Mutating a nanobody against a DUF5018 domain-containing protein

The target is a DUF5018 domain-containing protein from Echinicola.

Target sequence: MLLSACLQSGLEELPAFEEADITNFRFEYRWINEEGNYPQLNVQGLETLTEVDATSGTVTCVVKVPNASQDFPESIRSQVALSELVGFADISNASTIQPTDGAPVLGQLADFSQGPYEYEITAANGNKKVWILEIAGFEK

Starting nanobody, numbered sequentially rather than by an antibody scheme: QVQLQESGGGLVQPGGSLRLSCAASGTISSLYILGWYRQAPGKERELVASISRKGYTLYAESVEGRFTISRDNVKNTLYLQMNSLKPEDTAMYYCRDFRTKSWGQGTQVTVSS

Co-folded model of the target and the binder:
């Protein structure tokens, strides 16, 4: 087994992954509940239709705000907008993702109401691929 | 490059049903996610149903359980089956191709007693 022997000397390195793909994209709405002594962060995941086209490097999403519930009341649901979301990408193993051309930073509150957006994926082996994200529709 | 043409609208009584169709022509390889929008007088256009090329669907809360979106990728036609129609469903209905951002001309649905 070549892999178990390589780590000791550095003479044979593990293969680096070549893929630089986005495989999914997800969104959350977050709000602060100030009841009580300390603010509490609340999170509601949104539903999506997502189509990924690896040939063109495009991800197209239609985003749905889930129906109101006990933990997601209508008074909060009515405030959800593309301008105030947190976005997440599922990407190839051991790759990284970077926003380019002013695209929203993932993992933090950002404005997704414009677009399309450009993200660069860097594979473990250094391969790079530019991906376009478009949020094409918004259902409440 | 994609042209969309809606049909199937009309006047119907509350509780009735209609089936809308949207025929697509032009650059067919560009069809991806499709959707139905509606616009009532004095209101903003709203997305009521969407469907991916693979057939996954999302619905606005106001129509869920009553409307069914479907597509025929061989005929390049989008459908909206509307059941249990209510007066608030009265609107001009438009289909949209989300990749090319194309709109159809619209078809009027009127639900009135």
């Amino acid at each position: 087994m070549l892999l178990s022997a390589c780590l000791q000397s550095g003479l044979e390195e593990l293969p680096a992954f070549e893929e630089a793909d986005i495989t999914n994209f997800r969104f959350e709405y977050r709000w602060i509940n100030e009841e009580g002594n300390y603010p509490q962060l609340n999170v509601q995941g949104l539903e999506t239709l997502t189509e990924v086209d690896a040939t063109s490097g495009t991800v197209t999403c239609v985003v749905k705000v889930p129906n109101a519930s006990q933990d997601f009341p209508e008074s909060i649901r009515s405030q959800v907008a593309l301008s105030e979301l947190v976005g997440f990408a599922d990407i190839s193993n051991a790759s990284t993702i970077q926003p380019t051309d002013g695209a929203p930073v993932l993992g933090q509150l950002a404005d997704f109401s414009q677009g399309p957006y450009e993200y660069e994926i860097t594979a473990a082996n250094g391969n790079k691929k530019v991906w376009i994200l478009e949020i094409a529709g918004f259902e409440k | 490059q994609v042209q969309l043409q809606e049909s199937g609208g009309g006047l119907v009584q509350p509780g009735g049903s209609l089936r809308l169709s949207c025929a697509a022509s032009g650059t067919i390889s560009s069809l991806y996610i499709l959707g139905w929008y509606r616009q009532a007088p004095g209101k903003e256009r709203e997305l009521v149903a969407s469907i991916s090329r693979k057939g996954y669907t999302l619905y606005a809360e106001s129509v869920e359980g009553r409307f069914t979106i479907s597509r025929d990728n061989v005929k390049n036609t989008l459908y909206l089956q509307m059941n249990s129609l209510k007066p608030e469903d009265t609107a001009m209905y438009y289909c949209r191709d989300f990749r090319t951002k194309s709109w159809g001309q619209g078809t009027q649905v009127t639900v009135s007693s």

All structures and outcomes described here are computed predictions, and none has been tested by experiment.

The first variant carries S52->N in CDR2, where the serine rests against the target's E51. The mutation is predicted to stabilize the complex, and the variant becomes the current lead. N52 lies against the target's L49 and hydrogen bonds to the backbone of T50, while the binder's neighbouring R53 gains a salt bridge with target E51. Asparagine reaches a little farther than serine, which probably lets its amide meet the backbone of this target strand.

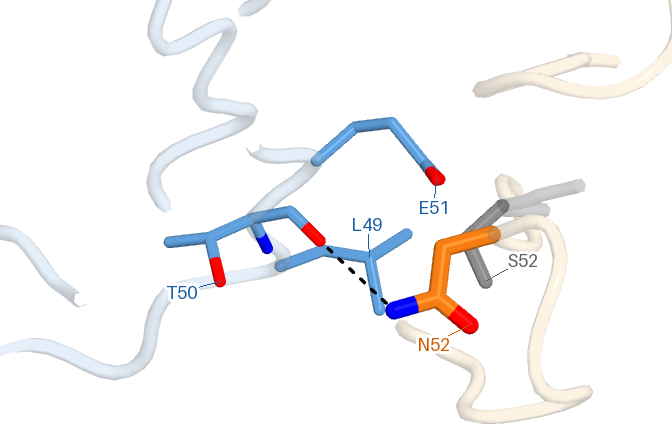
The site of S52->N beside target L49, T50 and E51, with the old side chain in gray, the new one in orange and the target's residues in blue. Each close-up shows one of several predicted models, with close polar atoms joined by dashes; some don't hold up in repeat predictions, and the text doesn't count them.

The next variant combines Y32->K + Y56->S + R99->K. In the current lead, Y32 of CDR1 contacts the target's E51 and D53 and hydrogen bonds to the latter, Y56 of CDR2 only grazes target L49, and R99 of CDR3 forms a salt bridge with target D53. Predicted affinity is higher, and all three mutations are carried forward. K32 stays against the target's E51 and hydrogen bonds to T58, S56 remains at the fringe of target L49, and K99 pairs with target E134. The nanobody also shifts on the target: its framework Y37 gains a hydrogen bond to target E139, while its A49 loses a backbone hydrogen bond to that residue. Lysines plausibly suit this acidic surface, but with simultaneous mutations and a changed pose, the gain cannot be assigned to any one of them.

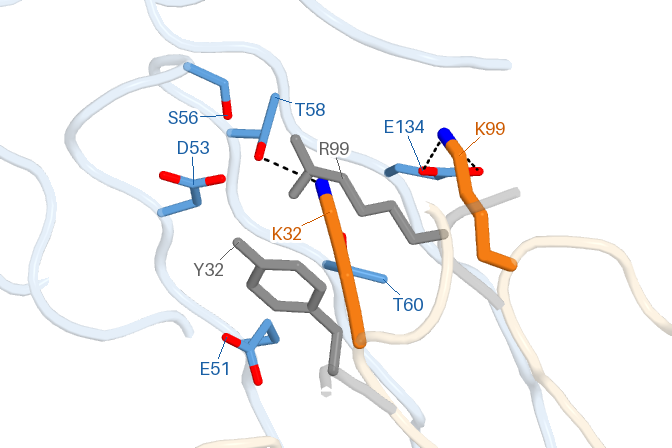
Y32->K and R99->K, shown with target residues including E51, D53, T58 and E134.

R53->I + L58->E alters two CDR2 residues. R53 lies against the target's E51 and hydrogen bonds to it through the backbone, and L58 rests on target E47, T48, L49 and K64. The pair is predicted to destabilize the complex severely, and it is not kept. The model cannot place this nanobody with confidence, so there are no new contacts to read. Isoleucine removes a positive charge beside the target's E51, and glutamate replaces a hydrophobic contact with a negative charge near its E47. Either could be responsible.

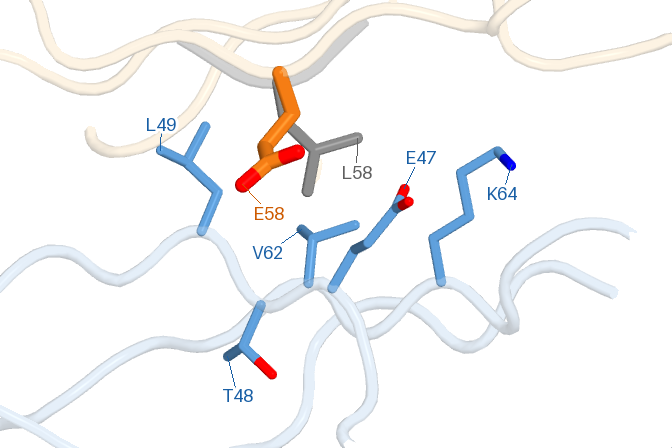
L58->E, shown with target E47, T48, L49, V62 and K64.

T57->I changes a CDR2 residue that makes only marginal contact with the target's L49. Predicted affinity is lower, so the current lead keeps its threonine. I57 is just as peripheral, and elsewhere the binder's F98 loses contact with target G137. The added hydrophobic surface evidently finds no partner, but the contacts do not clearly explain the decline.

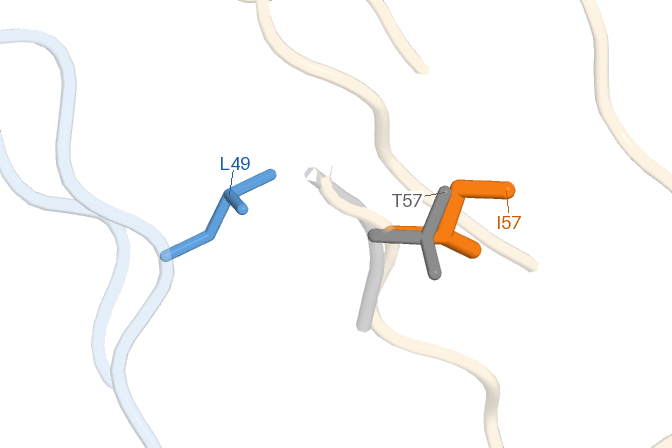
T57->I, shown with target L49.

In N52->W + S56->M, two small polar residues of CDR2 become larger hydrophobic ones. N52 touches the target's L49 and hydrogen bonds to the backbone of T50, whereas S56 just brushes target L49. This variant has a far lower predicted affinity and is set aside. It has no reliable modelled arrangement on the target. Loss of the asparagine's hydrogen bond and crowding by the tryptophan are both plausible causes, although this variant alone cannot separate them from the effect of the methionine.

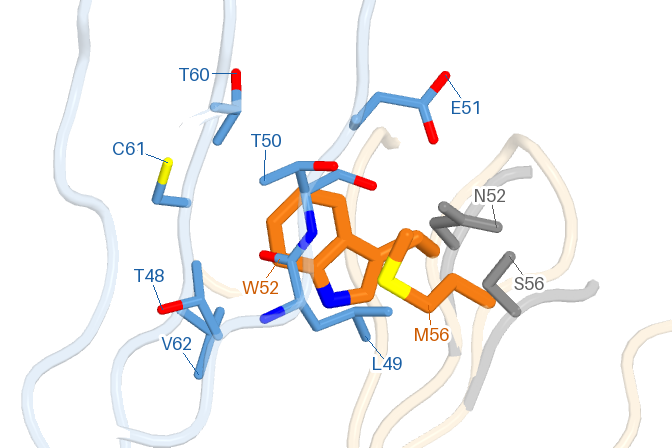
N52->W + S56->M laid onto the current lead's pose, with target residues including L49, T50, E51 and V62.

N52->W is then made alone, again replacing the side chain that meets the target's L49 and the backbone of T50. A large destabilization is predicted, and the current lead stands. Once more the model finds no convincing way to dock the nanobody. The tryptophan is therefore enough to produce a loss like the preceding one, and the effect of methionine at binder position 56 remains unknown. An indole ring is probably a poor fit so close to the target's backbone.

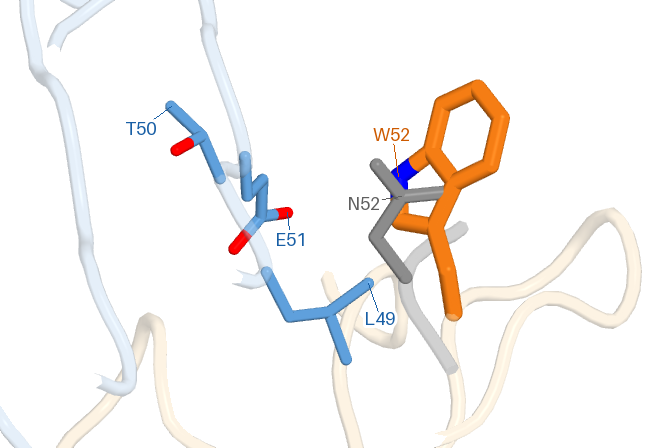
N52->W, shown with target L49, T50 and E51.

N52->L tests the same contacts, with target L49 and the T50 backbone, using a side chain of roughly asparagine's size. Predicted affinity falls sharply, the placement of the nanobody is uncertain, and N52 is retained. Bulk alone is thus unlikely to explain the behaviour of this position. Serine and asparagine are both accommodated, whereas leucine and tryptophan are not, which suggests that the site needs a side chain that is polar as well as compact. A leucine could cover the target's backbone groups without replacing their hydrogen bonds to water.

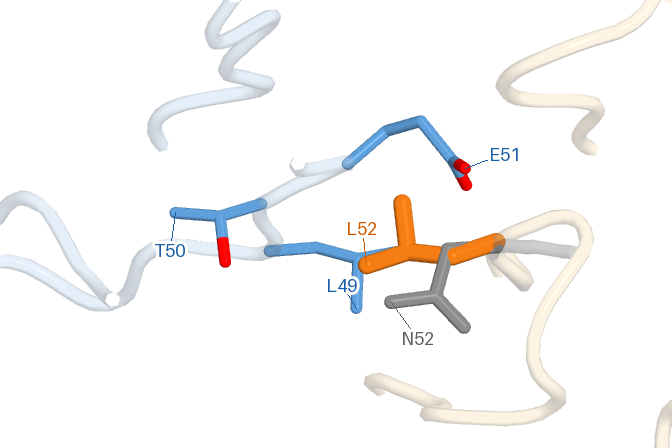
N52->L laid onto the current lead's pose, with target L49, T50 and E51.

The following variant is S50->L + F98->N. S50, in CDR2, has only a glancing contact with the target's L49, and F98, in CDR3, lies across target V62, A136 and G137. Together the mutations are predicted to stabilize the complex, making this variant the current lead. L50 sits against the target's L49 and V62, N98 keeps only the contact with target A136, and the binder's framework L47 now reaches target K64. Hydrophobic contact thus grows at one position and shrinks at the other. The leucine looks well matched to its nonpolar neighbours, but the pair does not reveal which mutation matters.

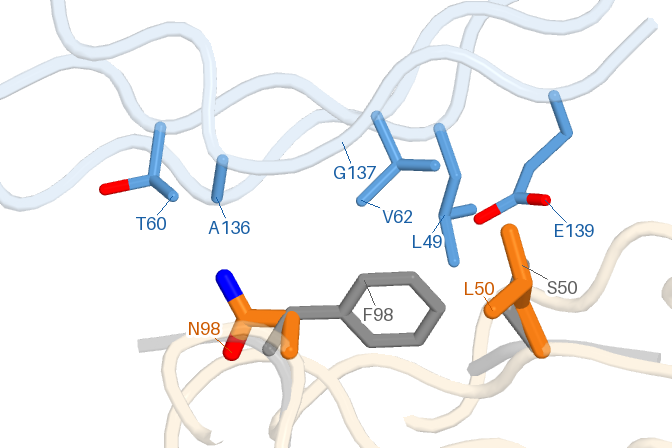
S50->L + F98->N, shown with target residues including L49, V62, A136 and G137.

L58->T shortens the CDR2 side chain that spans the target's E47, T48, L49 and K64. The complex is predicted to be much less stable, and L58 stays. Threonine makes only faint contact with target E47, L49 and K64, and new contacts from the binder's I33 to target T50 and C61 do not compensate. Leucine probably has the length and nonpolar surface needed to cover the target's L49 and the aliphatic parts of the charged residues nearby. This would also fit the earlier loss with the variant containing L58->E.

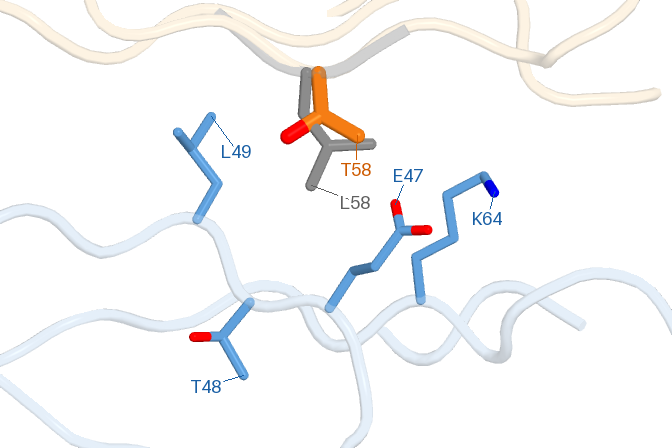
L58->T, shown with target E47, T48, L49 and K64.

L50->S restores the starting residue in place of the leucine that contacts the target's L49 and V62. Predicted affinity is essentially unchanged, and the current lead remains in place. The serine hardly reaches either residue, and the binder's L47 loses contact with target K64, but salt bridges appear from binder K32 to target D53 and from binder E61 to target K64. These may offset the lost packing. Since this variant still carries N98, the earlier gain seems to owe more to F98->N than to the leucine, although the contacts do not show why.

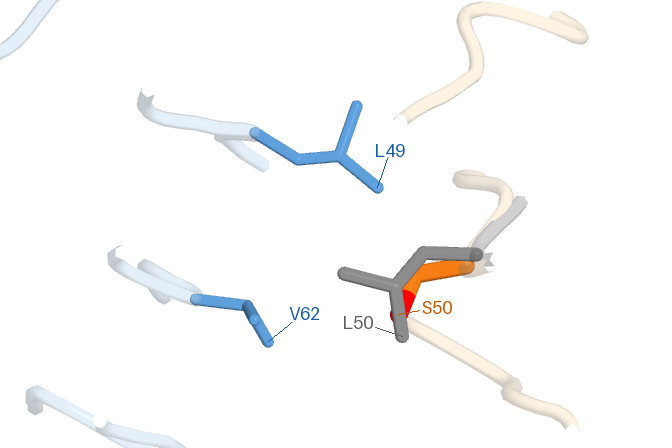
L50->S, shown with target L49 and V62.

S56->W places a large aromatic residue where the serine only skims the target's L49. The mutation is predicted to destabilize the complex and is dropped. Despite its size, W56 makes no more than slight contact with target L49 and T50. The ring probably remains largely exposed at the edge of the interface, where a small polar residue is more easily accommodated.

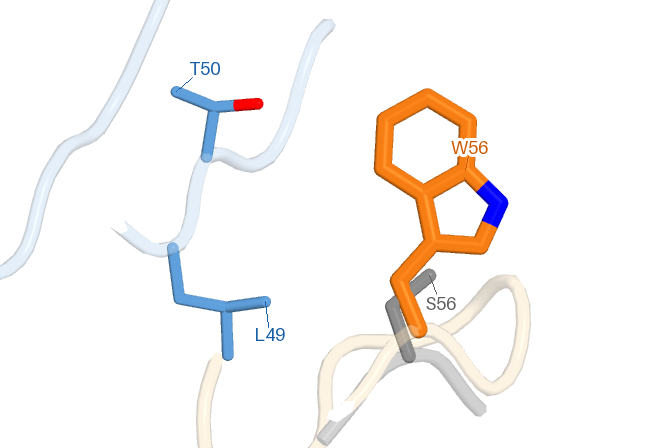
S56->W, shown with target L49 and T50.

L50->S + N98->Y replaces both the leucine against the target's L49 and V62 and the asparagine against its A136. The predicted stability of the complex is about the same, so neither mutation is adopted. S50 again has little contact, while Y98 touches target V62 as well as A136. The binder's K32 gains a salt bridge with target D53 as its R53 loses one. Because L50->S alone is also neutral, tyrosine appears to serve about as well as asparagine at position 98. An aromatic ring is therefore tolerated, and the apparent advantage over phenylalanine may lie in having a polar group.

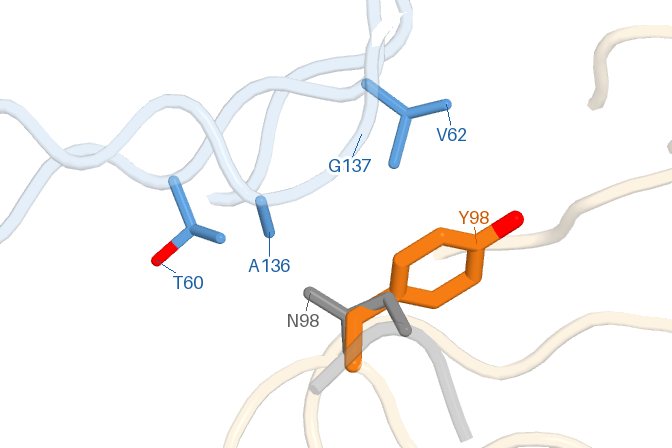
N98->Y, shown with target T60, V62, A136 and G137.

I33->S + N52->Y + S56->N spans CDR1 and CDR2. I33 is seated among the target's L49, E51, T60 and V62, N52 hydrogen bonds to the backbone of target T50, and S56 lies at the margin of target L49. The combination gives a much lower predicted affinity and is not carried forward. No dependable binding arrangement emerges. Tyrosine at position 52 resembles the bulky replacement already seen to be unfavorable, and serine at position 33 removes much of a central hydrophobic side chain, but their contributions and that of N56 cannot be separated.

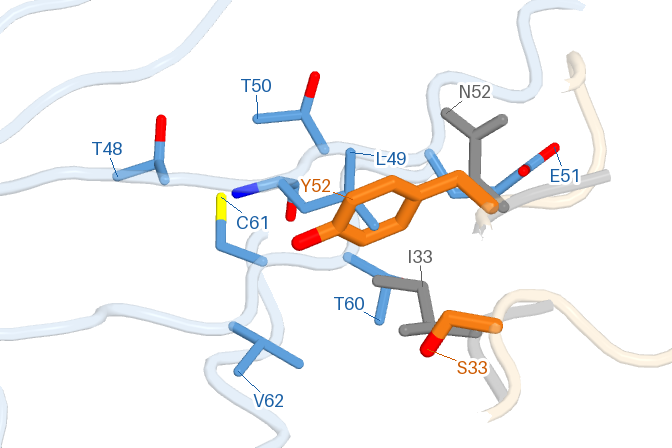
I33->S and N52->Y laid onto the current lead's pose, with target residues including L49, T50, E51, T60 and V62.

I33->N changes only the CDR1 residue that sits against the target's L49, E51, T60 and V62. It is predicted to destabilize the complex strongly, and I33 is kept. The model again fails to settle on a position for the nanobody. Asparagine is not much smaller than isoleucine, so the likely cause is the placement of a polar amide against the nonpolar surface of target L49 and V62. The serine in the preceding variant may suffer from a similar mismatch.

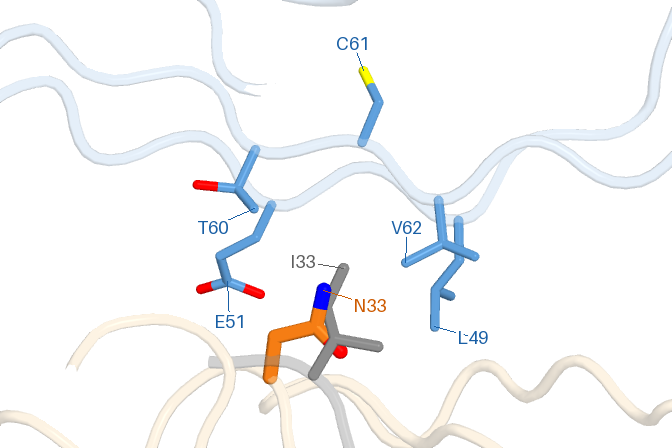
I33->N, shown with target L49, E51, T60, C61 and V62.

L50->S + S56->Y returns two CDR2 positions to their starting residues, replacing a leucine that contacts the target's L49 and V62 and a serine that scarcely meets L49. Predicted affinity is lower, and the current lead is unchanged. Both new side chains make only light contact, and the binder's L47 loses target K64, although its K32 gains a salt bridge with target D53 and its R96 a hydrogen bond to the backbone of target A136. As L50->S is neutral alone, the tyrosine is the likelier cause. This agrees with the result for tryptophan at position 56 and suggests that Y56->S contributed to the earlier gain.

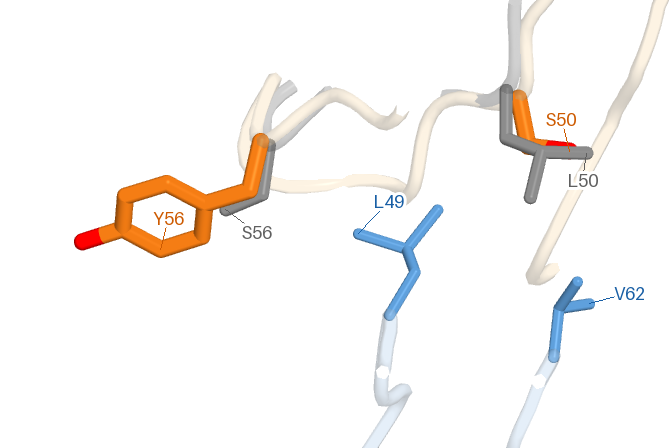
L50->S + S56->Y, shown with target L49 and V62.

The best design overall carries Y32->K + S50->L + S52->N + Y56->S + F98->N + R99->K. Its predicted affinity is far higher than that of the starting nanobody, although the modelled interface is only moderately confident.

Final sequence: QVQLQESGGGLVQPGGSLRLSCAASGTISSLKILGWYRQAPGKERELVALINRKGSTLYAESVEGRFTISRDNVKNTLYLQMNSLKPEDTAMYYCRDNKTKSWGQGTQVTVSS

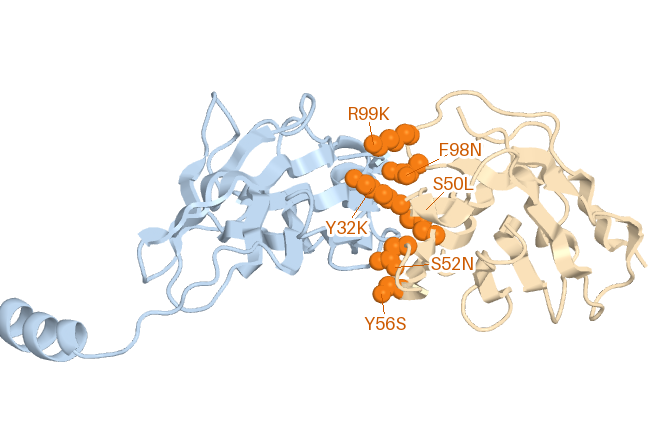
The whole final complex, with the target in pale blue, the nanobody in pale orange and the side chains that differ from the start as orange spheres.

The predictions favor a binder that covers the target's strand surface around L49 and V62 with aliphatic side chains, chiefly isoleucine at binder position 33 and leucine at 58. They also favor a compact polar residue at 52, with asparagine the best of those tried, to hydrogen bond to the backbone of target T50. Around this core, the binder's R53 pairs with target E51 and D53, its K99 pairs with target E134, and its K32 lies against target E51. Positive charge appears to suit these sites, though none is tested alone. The framework adds contacts from Y37 and L47 to target E139 and from E61 to target N67.

Binder position 50 accepts leucine or serine, and position 98 accepts asparagine or, alongside S50, tyrosine. At the edge of the interface, the predictions prefer serine to an aromatic ring at 56 and threonine to isoleucine at 57. The changes they most strongly disfavor are a polar residue at 33, a bulky or hydrophobic one at 52, and a shorter, more polar one at 58.